Target, a prephenate dehydratase domain-containing protein from Halobacteria: MAKIAYEGPDGTASEEVAAENITDSGKVQGVRIRLEDESFIHLPYTRVYWIRMSEEEGRVDYSSA

Starting binder, a 119-residue nanobody (VHH): EVQLVESGGGLVQAGGSLRLSCAASGFTGRFYIMGWYRQAPGKQRVVVASITNIGYIYYANSVKGRFTISRDNAKNTVYLQMNSLKPEDTAVYYCARIGFLGGKLVQNWGQGTQVTVSS

Structure prediction before any mutation:
């Protein structure tokens, strides 16, 4: 799991999702979060505060999928 | 390969100051975050301060007004100036870089530096 903190409409907000659900494809400037209900949050880079992956998850090779 | 080298930890009296440095290599990409996290014995690693490559800064509430994160782009180095230190600031402090490779989230950690604040 990964946690992302950002500036939401009511102040600091966060989401905890699988690390693969936090992406930056480069097609649109910003970070995309896929939520458990299959909805998305698009964050401008200026709204992203910090991201923390678990130590083990941070070492996962996502290129092999 | 991203490498993070921390320095500046040590023993200091309450009310004192320390400056942590994190020299980094291999920074690339449209967006990445450098930050300081800390872990006290028996506790989870928590965010202290972060700075994005765009220059946006975050502080945990417990350190606002006492700690300052900054970046020297020419040296690829991130600093944490810690003032008015308290015993509760005692922890191992980790530098971390979070970014994207091929669109996918990637995280790198330094080895950590001990900060001990005595009364």
């Amino acid at each position: 799991m990964a946690k992302i903190a950002y500036e939401g409409p009511d102040g600091t907000a966060s989401e905890e999702v699988a690390a693969e659900n936090i992406t930056d494809s480069g097609k649109v400037q910003g970070v995309r979060i896929r939520l458990e209900d299959e909805s998305f949050i698009h964050l401008p880079y200026t709204r992203v505060y910090w991201i923390r992956m678990s130590e083990e998850e941070g070492r996962v090779d996502y290129s092999s999928a | 390969e991203v490498q993070l080298v921390e320095s500046g930890g040590g023993l200091v009296q309450a009310g004192g100051s320390l400056r942590l440095s994190c020299a980094a290599s291999g920074f690339t990409g449209r967006f990445y975050i450098m930050g300081w996290y800390r872990q006290a014995p028996g506790k989870q690693r928590v965010v202290v301060a972060s700075i994005t490559n765009i220059g946006y800064i975050y502080y945990a509430n417990s350190v606002k007004g006492r700690f300052t994160i900054s970046r020297d782009n020419a040296k690829n180095t991130v600093y944490l100036q810690m003032n008015s230190l308290k015993p509760e600031d005692t922890a191992v402090y980790y530098c971390a870089r979070i970014g994207f490779l091929g669109g996918k989230l990637v995280q790198n950690w330094g080895q950590g530096t001990q900060v001990t604040v005595s009364s």

The site comprises a target strand running from Y49 to M53, neighbouring V31 and V48, helical Y45 and T46, and a loop from I22 to G26 that carries the acidic D24. The nanobody engages it with all three CDRs and several framework residues. Numbering is sequential along each chain and follows no antibody scheme.

All structures and binding outcomes here are computational estimates, and none has been measured. Each step mutates the parent, meaning the best design so far, and is compared with it.

## Step 1: I98->Y + K104->P

In CDR3, I98 rests against target I51, while K104 has no consistent partner. Following these mutations, predicted binding to the target is sharply reduced, and the parent is kept. The variant cannot be placed reliably on the target. Tyrosine may crowd the strand, or proline may distort CDR3, but the two effects are not separated.

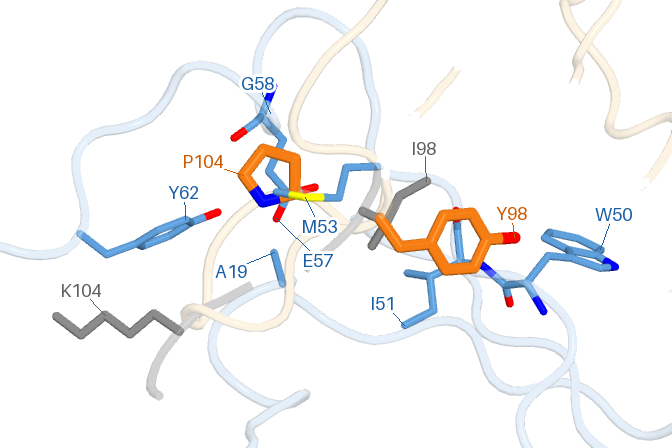
I98->Y + K104->P laid onto the parent's pose near target W50, I51 and M53, with old side chains gray, new ones orange and target residues blue. The close-ups each come from a single predicted structure, whose polar contacts are dashed; some don't hold up in repeat predictions, and the text doesn't count them.

## Step 2: T52->F + V106->W

T52 in CDR2 grazes target V48, and V106 in CDR3 grazes target M53. In this variant, the binder's modelled hold on the target is weaker, so neither mutation is retained. No dependable pose emerges. Both substitutions add large rings, and there may be too little room for one or both.

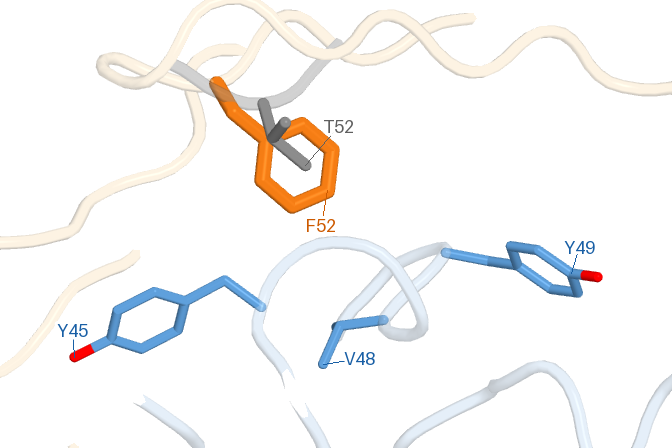
T52->F beside target Y45, V48 and Y49.

## Step 3: F100->K + L105->M

Within CDR3, F100 lies against target I22, T23, D24 and V31, and L105 against target I22, I51 and M53. When the pair is modelled, the complex is strongly destabilized, and the parent stands. The variant's position is uncertain. Replacing a well-packed ring with a charged chain is a plausible cause, although this step alone cannot clear the methionine.

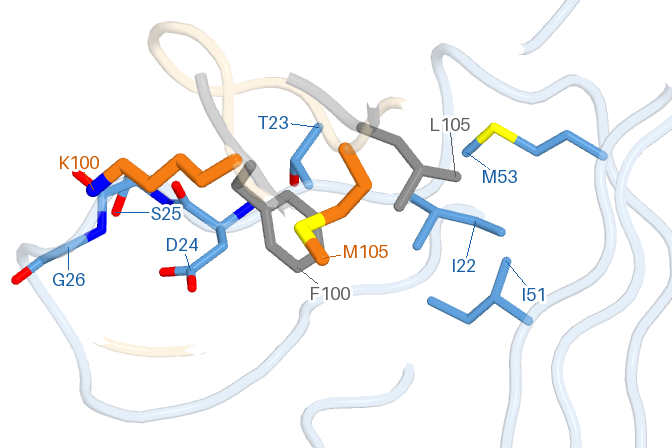
F100->K + L105->M with the target's I22 to G26 loop, I51 and M53.

## Step 4: Y58->I

Y58 in CDR2 contacts target Y49 and W50. Taken alone, Y58->I is predicted to bind more tightly than the parent, and it becomes the new parent.

I58 touches only target W50, and the binder shifts. Binder F31 leaves target V31, while framework Y37 and R45 lose their hydrogen bonds to target I51 and R52. These losses do not explain the gain, which may reflect a better overall seating.

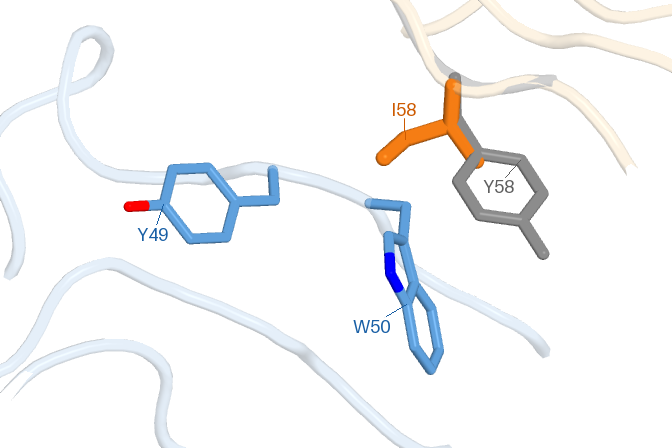
Y58->I near target Y49 and W50, with the old binder laid onto the new pose.

## Step 5: Q107->P

Q107 in CDR3 sits against target M53. Following Q107->P, computed binding is reduced, and the mutation is dropped. Proline keeps that contact and adds target G58, while binder I98 also reaches target M53. The added packing does not account for the decline; proline's rigid backbone and missing amide hydrogen may suit this end of CDR3 poorly.

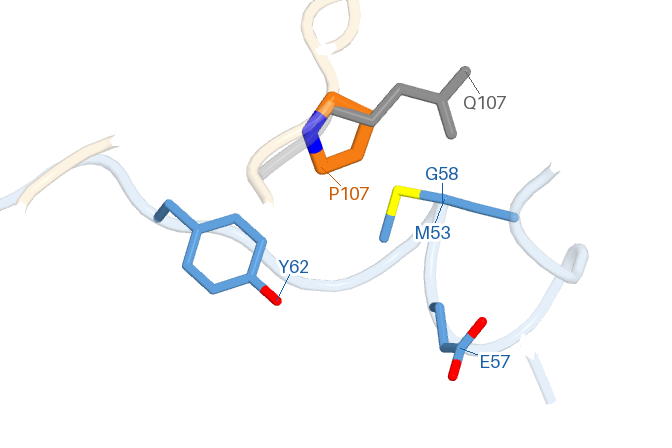
Q107->P among target M53, E57, G58 and Y62.

## Step 6: L105->V

Binder L105 meets the hydrophobic cluster of target I22, I51 and M53. In the L105->V variant, the predicted hold on the target is much weaker, so leucine stays.

Valine touches the same cluster plus target A19, but the pose moves. The contacts of binder F31, Y37 and R45 lost in step 4 return, and I58 leaves target W50. The shorter, beta-branched side chain may reach the cluster only at the cost of a poorer fit elsewhere.

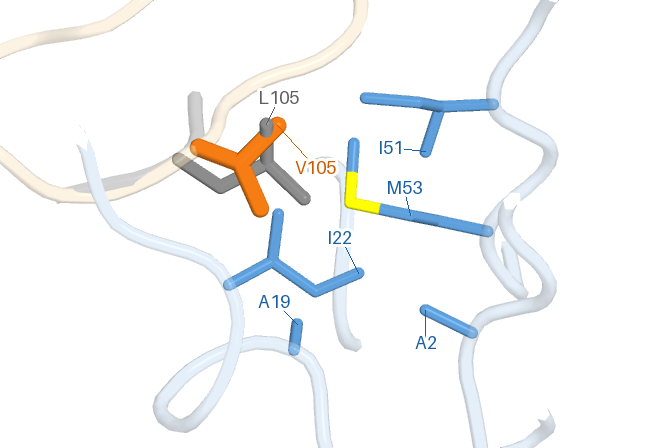
L105->V among target A19, I22, I51 and M53.

## Step 7: L105->Y + N108->I

Binder L105 occupies the same target cluster, whereas N108, also in CDR3, makes no persistent contact. When these mutations are modelled, the complex is greatly destabilized, and both are discarded. No reliable arrangement is obtained. A rigid, hydroxyl-bearing ring may fit badly among the target's aliphatic side chains, although N108->I could contribute.

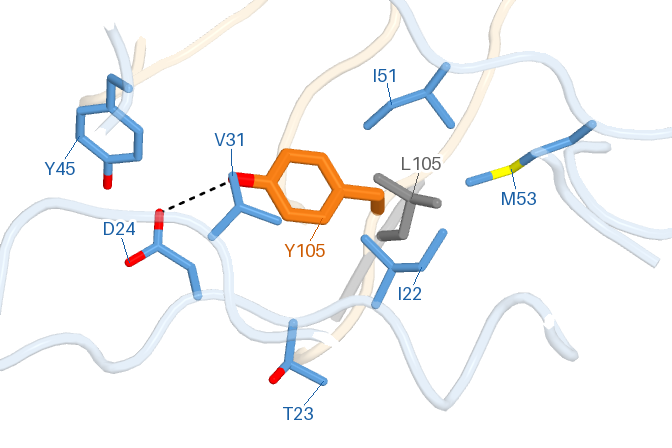
L105->Y with target I22, D24, V31, I51 and M53.

## Step 8: Y56->M + Q107->N

Y56 in CDR2 leans on target Y49, and Q107 in CDR3 on target M53. The double variant is expected to bind less tightly than the parent, which is retained.

Both new residues keep those partners. Elsewhere, binder I58 loses target W50 as V47 gains it, and binder F31 and Y37 regain target V31 and the I51 backbone, respectively. The resemblance to step 6 suggests a less favorable seating, but neither mutation can be singled out.

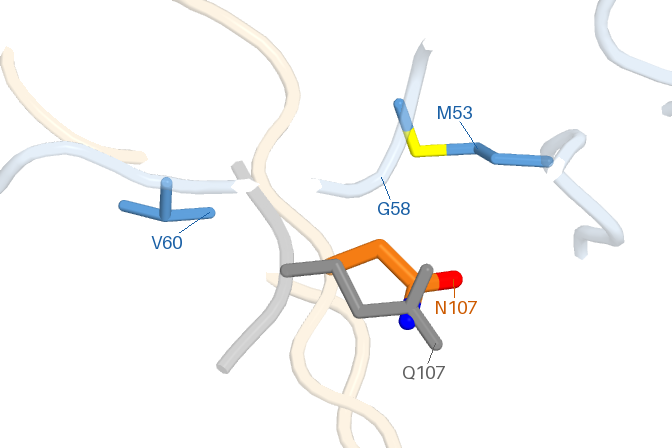
Q107->N beside target M53, G58 and V60.

## Step 9: G103->P

G103 in CDR3 forms a backbone-to-backbone hydrogen bond with target D24. Following G103->P, predicted binding falls steeply, and glycine is kept. The model gives no trustworthy pose. Proline cannot donate a backbone hydrogen bond or adopt many of glycine's conformations, so it probably disrupts the pairing of the two loops.

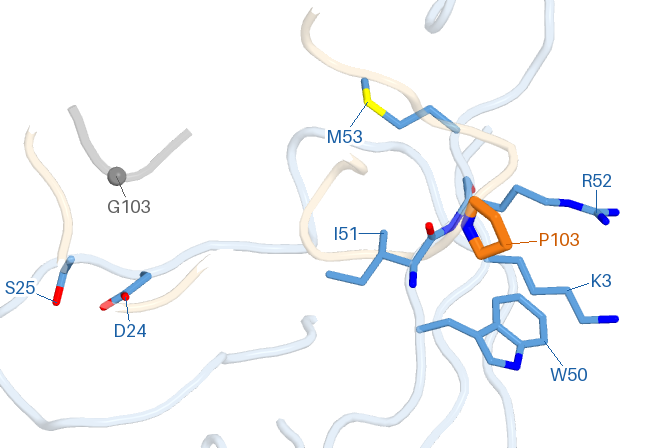
G103->P laid onto the parent's pose, with target D24, S25 and W50 to M53.

## Step 10: I33->Q + I54->H

I33 in CDR1 contacts target W50 and I51, and I54 in CDR2 contacts target Y45 and T46. In this variant, the computed hold on the target is stronger, and both mutations are carried forward.

Q33 stays against target W50 and hydrogen-bonds to the backbone of I51, while H54 keeps the same helical partners. Binder F31 and I98 gain packing against target I51 and M53, respectively. Satisfying a backbone polar group with the glutamine amide is a plausible benefit, though it is not tested apart from the histidine.

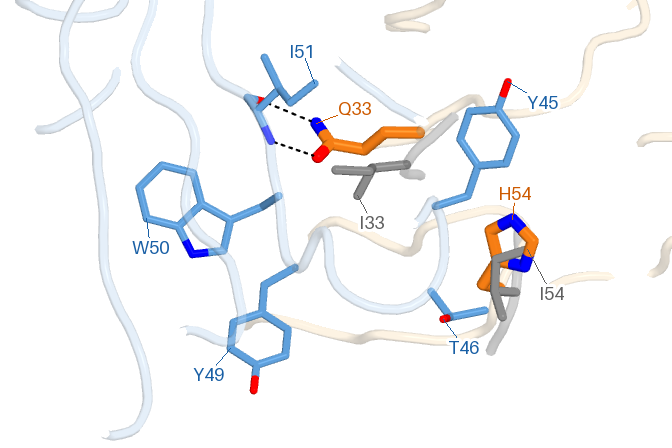
I33->Q + I54->H with target Y45, T46, W50 and I51.

## Step 11: T52->V + I58->V

In CDR2, T52 only brushes target V48 and Y49, and I58 rests on target W50. When the pair is modelled, the complex is essentially unaffected, and the parent remains. V52 stays marginal, now also skimming target W50, and V58 preserves its predecessor's contact. These conservative changes apparently disturb little that matters.

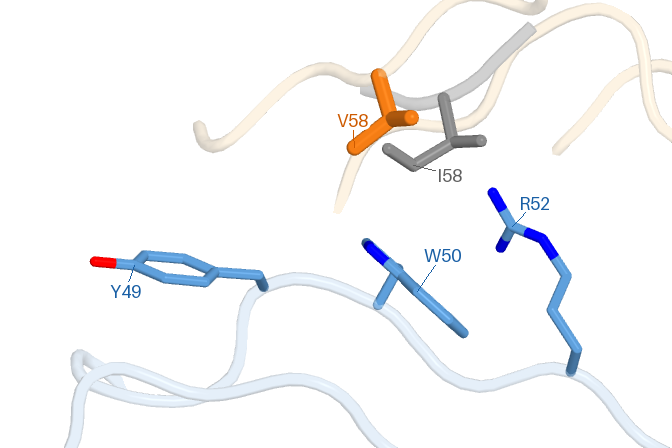
I58->V near target Y49, W50 and R52.

## Step 12: Y56->M + I58->Y

Binder Y56 touches target Y49, and I58, here reverting to the starting tyrosine, touches target W50. This variant is predicted to bind more tightly than the parent and replaces it.

M56 spreads across target T46, V48 and Y49, while Y58 stays on W50. The flexible methionine may follow this surface better than a ring does. Context seems to matter, however: Y56->M was part of a losing pair in step 8, and isoleucine outperformed tyrosine at position 58 in step 4.

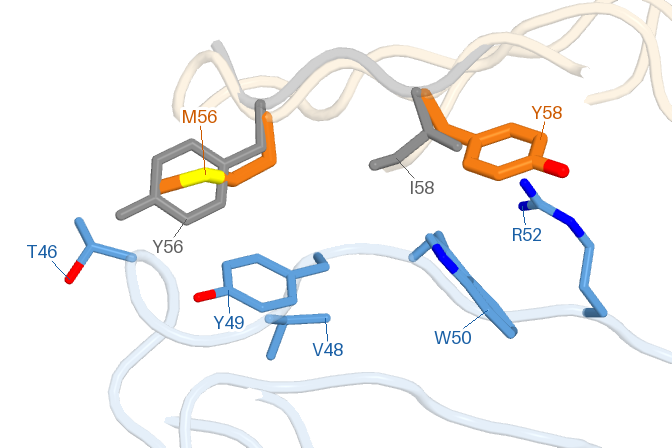
Y56->M + I58->Y near target T46, V48, Y49 and W50, with the old binder laid onto the new pose.

## Step 13: H54->V + Y58->D

In CDR2, H54 lies against target Y45 and T46, and Y58 against target W50. Following these mutations, predicted binding is about the same, and the parent is kept. Both positions retain their partners, and D58 adds a salt bridge to target R52, while binder F31 loses target I51. That loss, or the cost of desolvating the charges, may offset the new bridge.

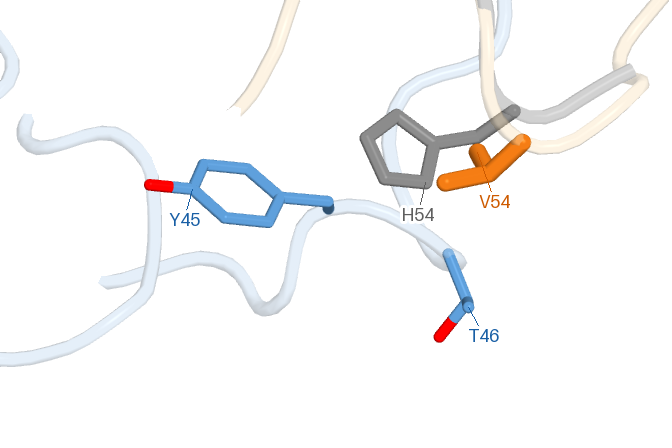
H54->V beside target Y45 and T46.

## Step 14: S50->L + I98->W

S50 in CDR2 hydrogen-bonds to target R52, and I98 in CDR3 contacts target I51 and M53. In this variant, the modelled hold is far weaker, and neither mutation is adopted.

L50 trades the hydrogen bond for contact with target W50. W98 keeps only target M53, and binder F31 also loses target I51. Extra bulk at either position may spoil the close fit along the strand, consistent with the tyrosine tried at position 98 in step 1.

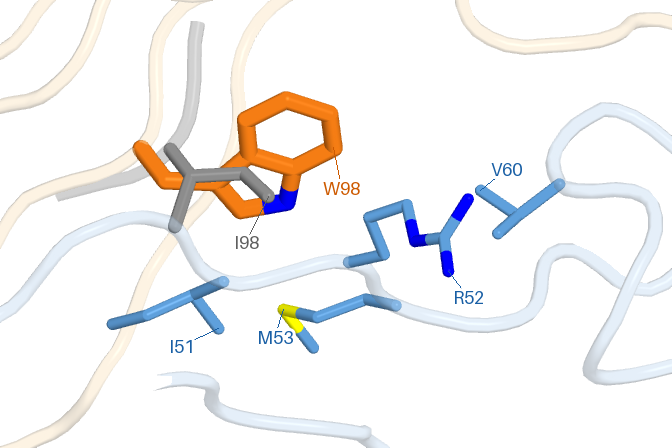
I98->W among target I51, R52, M53 and V60.

## Step 15: H54->F + Y58->D

The parent's H54 contacts target Y45 and T46, and its Y58 contacts target W50. When this pair is modelled, the complex is largely unaffected, so the parent stands. Those contacts persist, D58 again pairs with target R52, and binder R30 gains target G26. Together with step 13, this suggests that positions 54 and 58 accept varied chemistry.

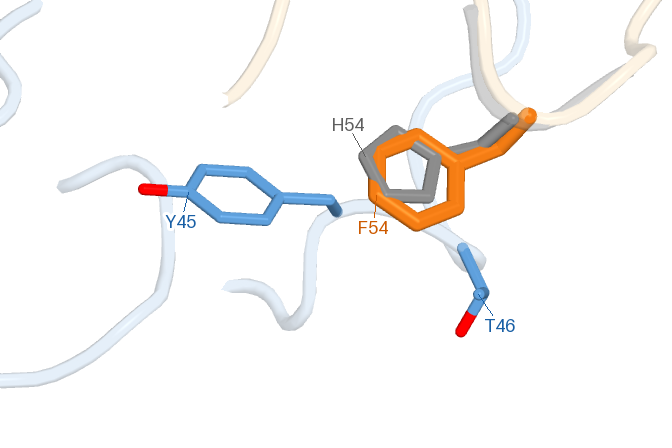
H54->F beside target Y45 and T46.

## Step 16: L105->M

L105 in CDR3 sits among target I22, I51 and M53. Taken alone, L105->M is expected to bind about as tightly as the parent, and leucine is retained. Methionine covers the same cluster and reaches target A19. It probably offers the reach that valine lacks without tyrosine's rigid bulk. This points to F100->K as the main liability in step 3, albeit on a different parent.

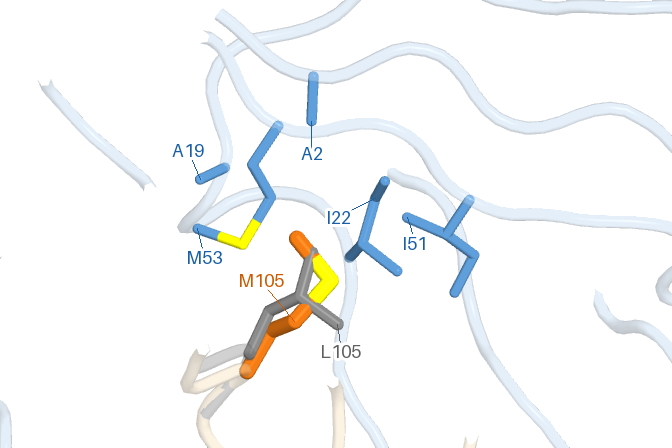
L105->M among target A19, I22, I51 and M53.

## Step 17: F31->V + Y58->D

F31 in CDR1 nestles against target Y45, V48 and I51, and Y58 in CDR2 against target W50. Following these mutations, computed binding is greatly reduced, and the parent is kept.

The new valine has no stable contact, and binder Y32 instead meets target V31, Y45 and V48. Binder R30, Q33 and H54 lose packing against target Y45, W50 and T46, respectively. D58 touches target W50 and bridges to R52, as in the tolerated pairs of steps 13 and 15, so removal of the F31 ring is the likelier cause.

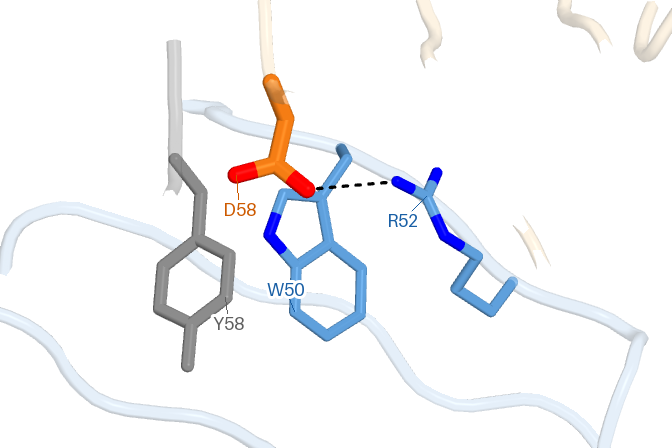
Y58->D beside target W50 and R52.

## Step 18: F100->K + N108->H

In CDR3, F100 covers target I22, T23, D24 and V31, and N108 now touches target V60. In this variant, the predicted hold on the target is much weaker, and both mutations are dropped.

K100 forms a salt bridge and a hydrogen bond with target D24 but abandons the ring's other partners, while H108 adds target Y62. The pose shifts: binder Y37 and R45 regain hydrogen bonds to the target strand, but R30 loses its salt bridge to target D24 and its hydrogen bond to Y45. Lysine probably displaces an existing charge pair while sacrificing hydrophobic packing, although it is never tested alone.

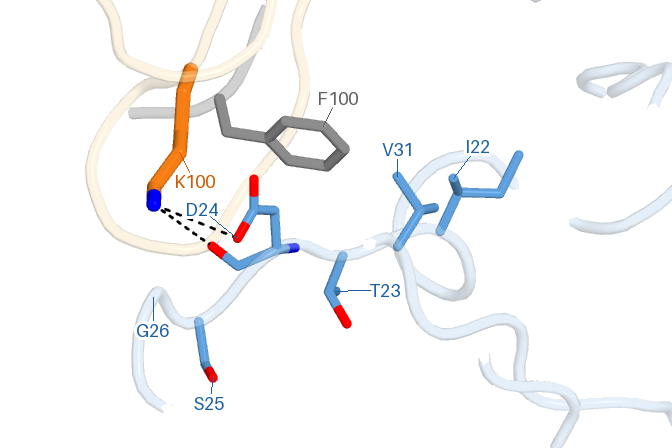
F100->K with the target's I22 to G26 loop and V31.

## Final design

The best design overall is the variant from step 12: EVQLVESGGGLVQAGGSLRLSCAASGFTGRFYQMGWYRQAPGKQRVVVASITNHGMIYYANSVKGRFTISRDNAKNTVYLQMNSLKPEDTAVYYCARIGFLGGKLVQNWGQGTQVTVSS

It differs from the start by I33->Q + I54->H + Y56->M, with position 58 back at tyrosine. It is predicted to bind far better than the starting nanobody, through a confidently modelled interface.

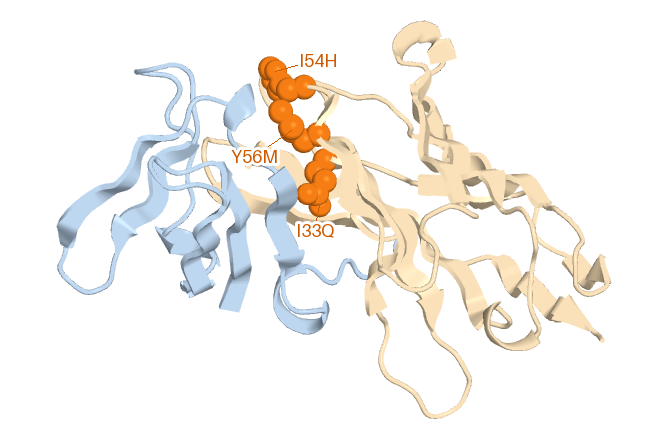
The final complex, with the target pale blue, the binder pale orange and side chains that differ from the start as orange spheres.

## What the target favors

The predictions favor a binder anchored by hydrophobic side chains: phenylalanine at 31 against target Y45, V48 and I51, phenylalanine at 100 over target I22 to D24 and V31, and leucine or methionine at 105 among target I22, I51 and M53. Beside them, binder I98 appears to suit the strand better than a large aromatic does.

The favored polar contacts join binder R30 and the G103 backbone to target D24, Q33 to the target I51 backbone, and S50 to target R52. In CDR2, methionine at 56 fits the final context, while positions 54 and 58 tolerate aliphatic, aromatic and polar residues.

The predictions disfavor proline at binder positions 103 and 107 and valine at 105. On evidence from paired mutations, they also disfavor removing the rings at 31 and 100, or adding bulk at 50, 98 and 105 and at the 52 and 106 pair. A new salt bridge brings no clear predicted gain in these variants and does not make up for lost hydrophobic packing.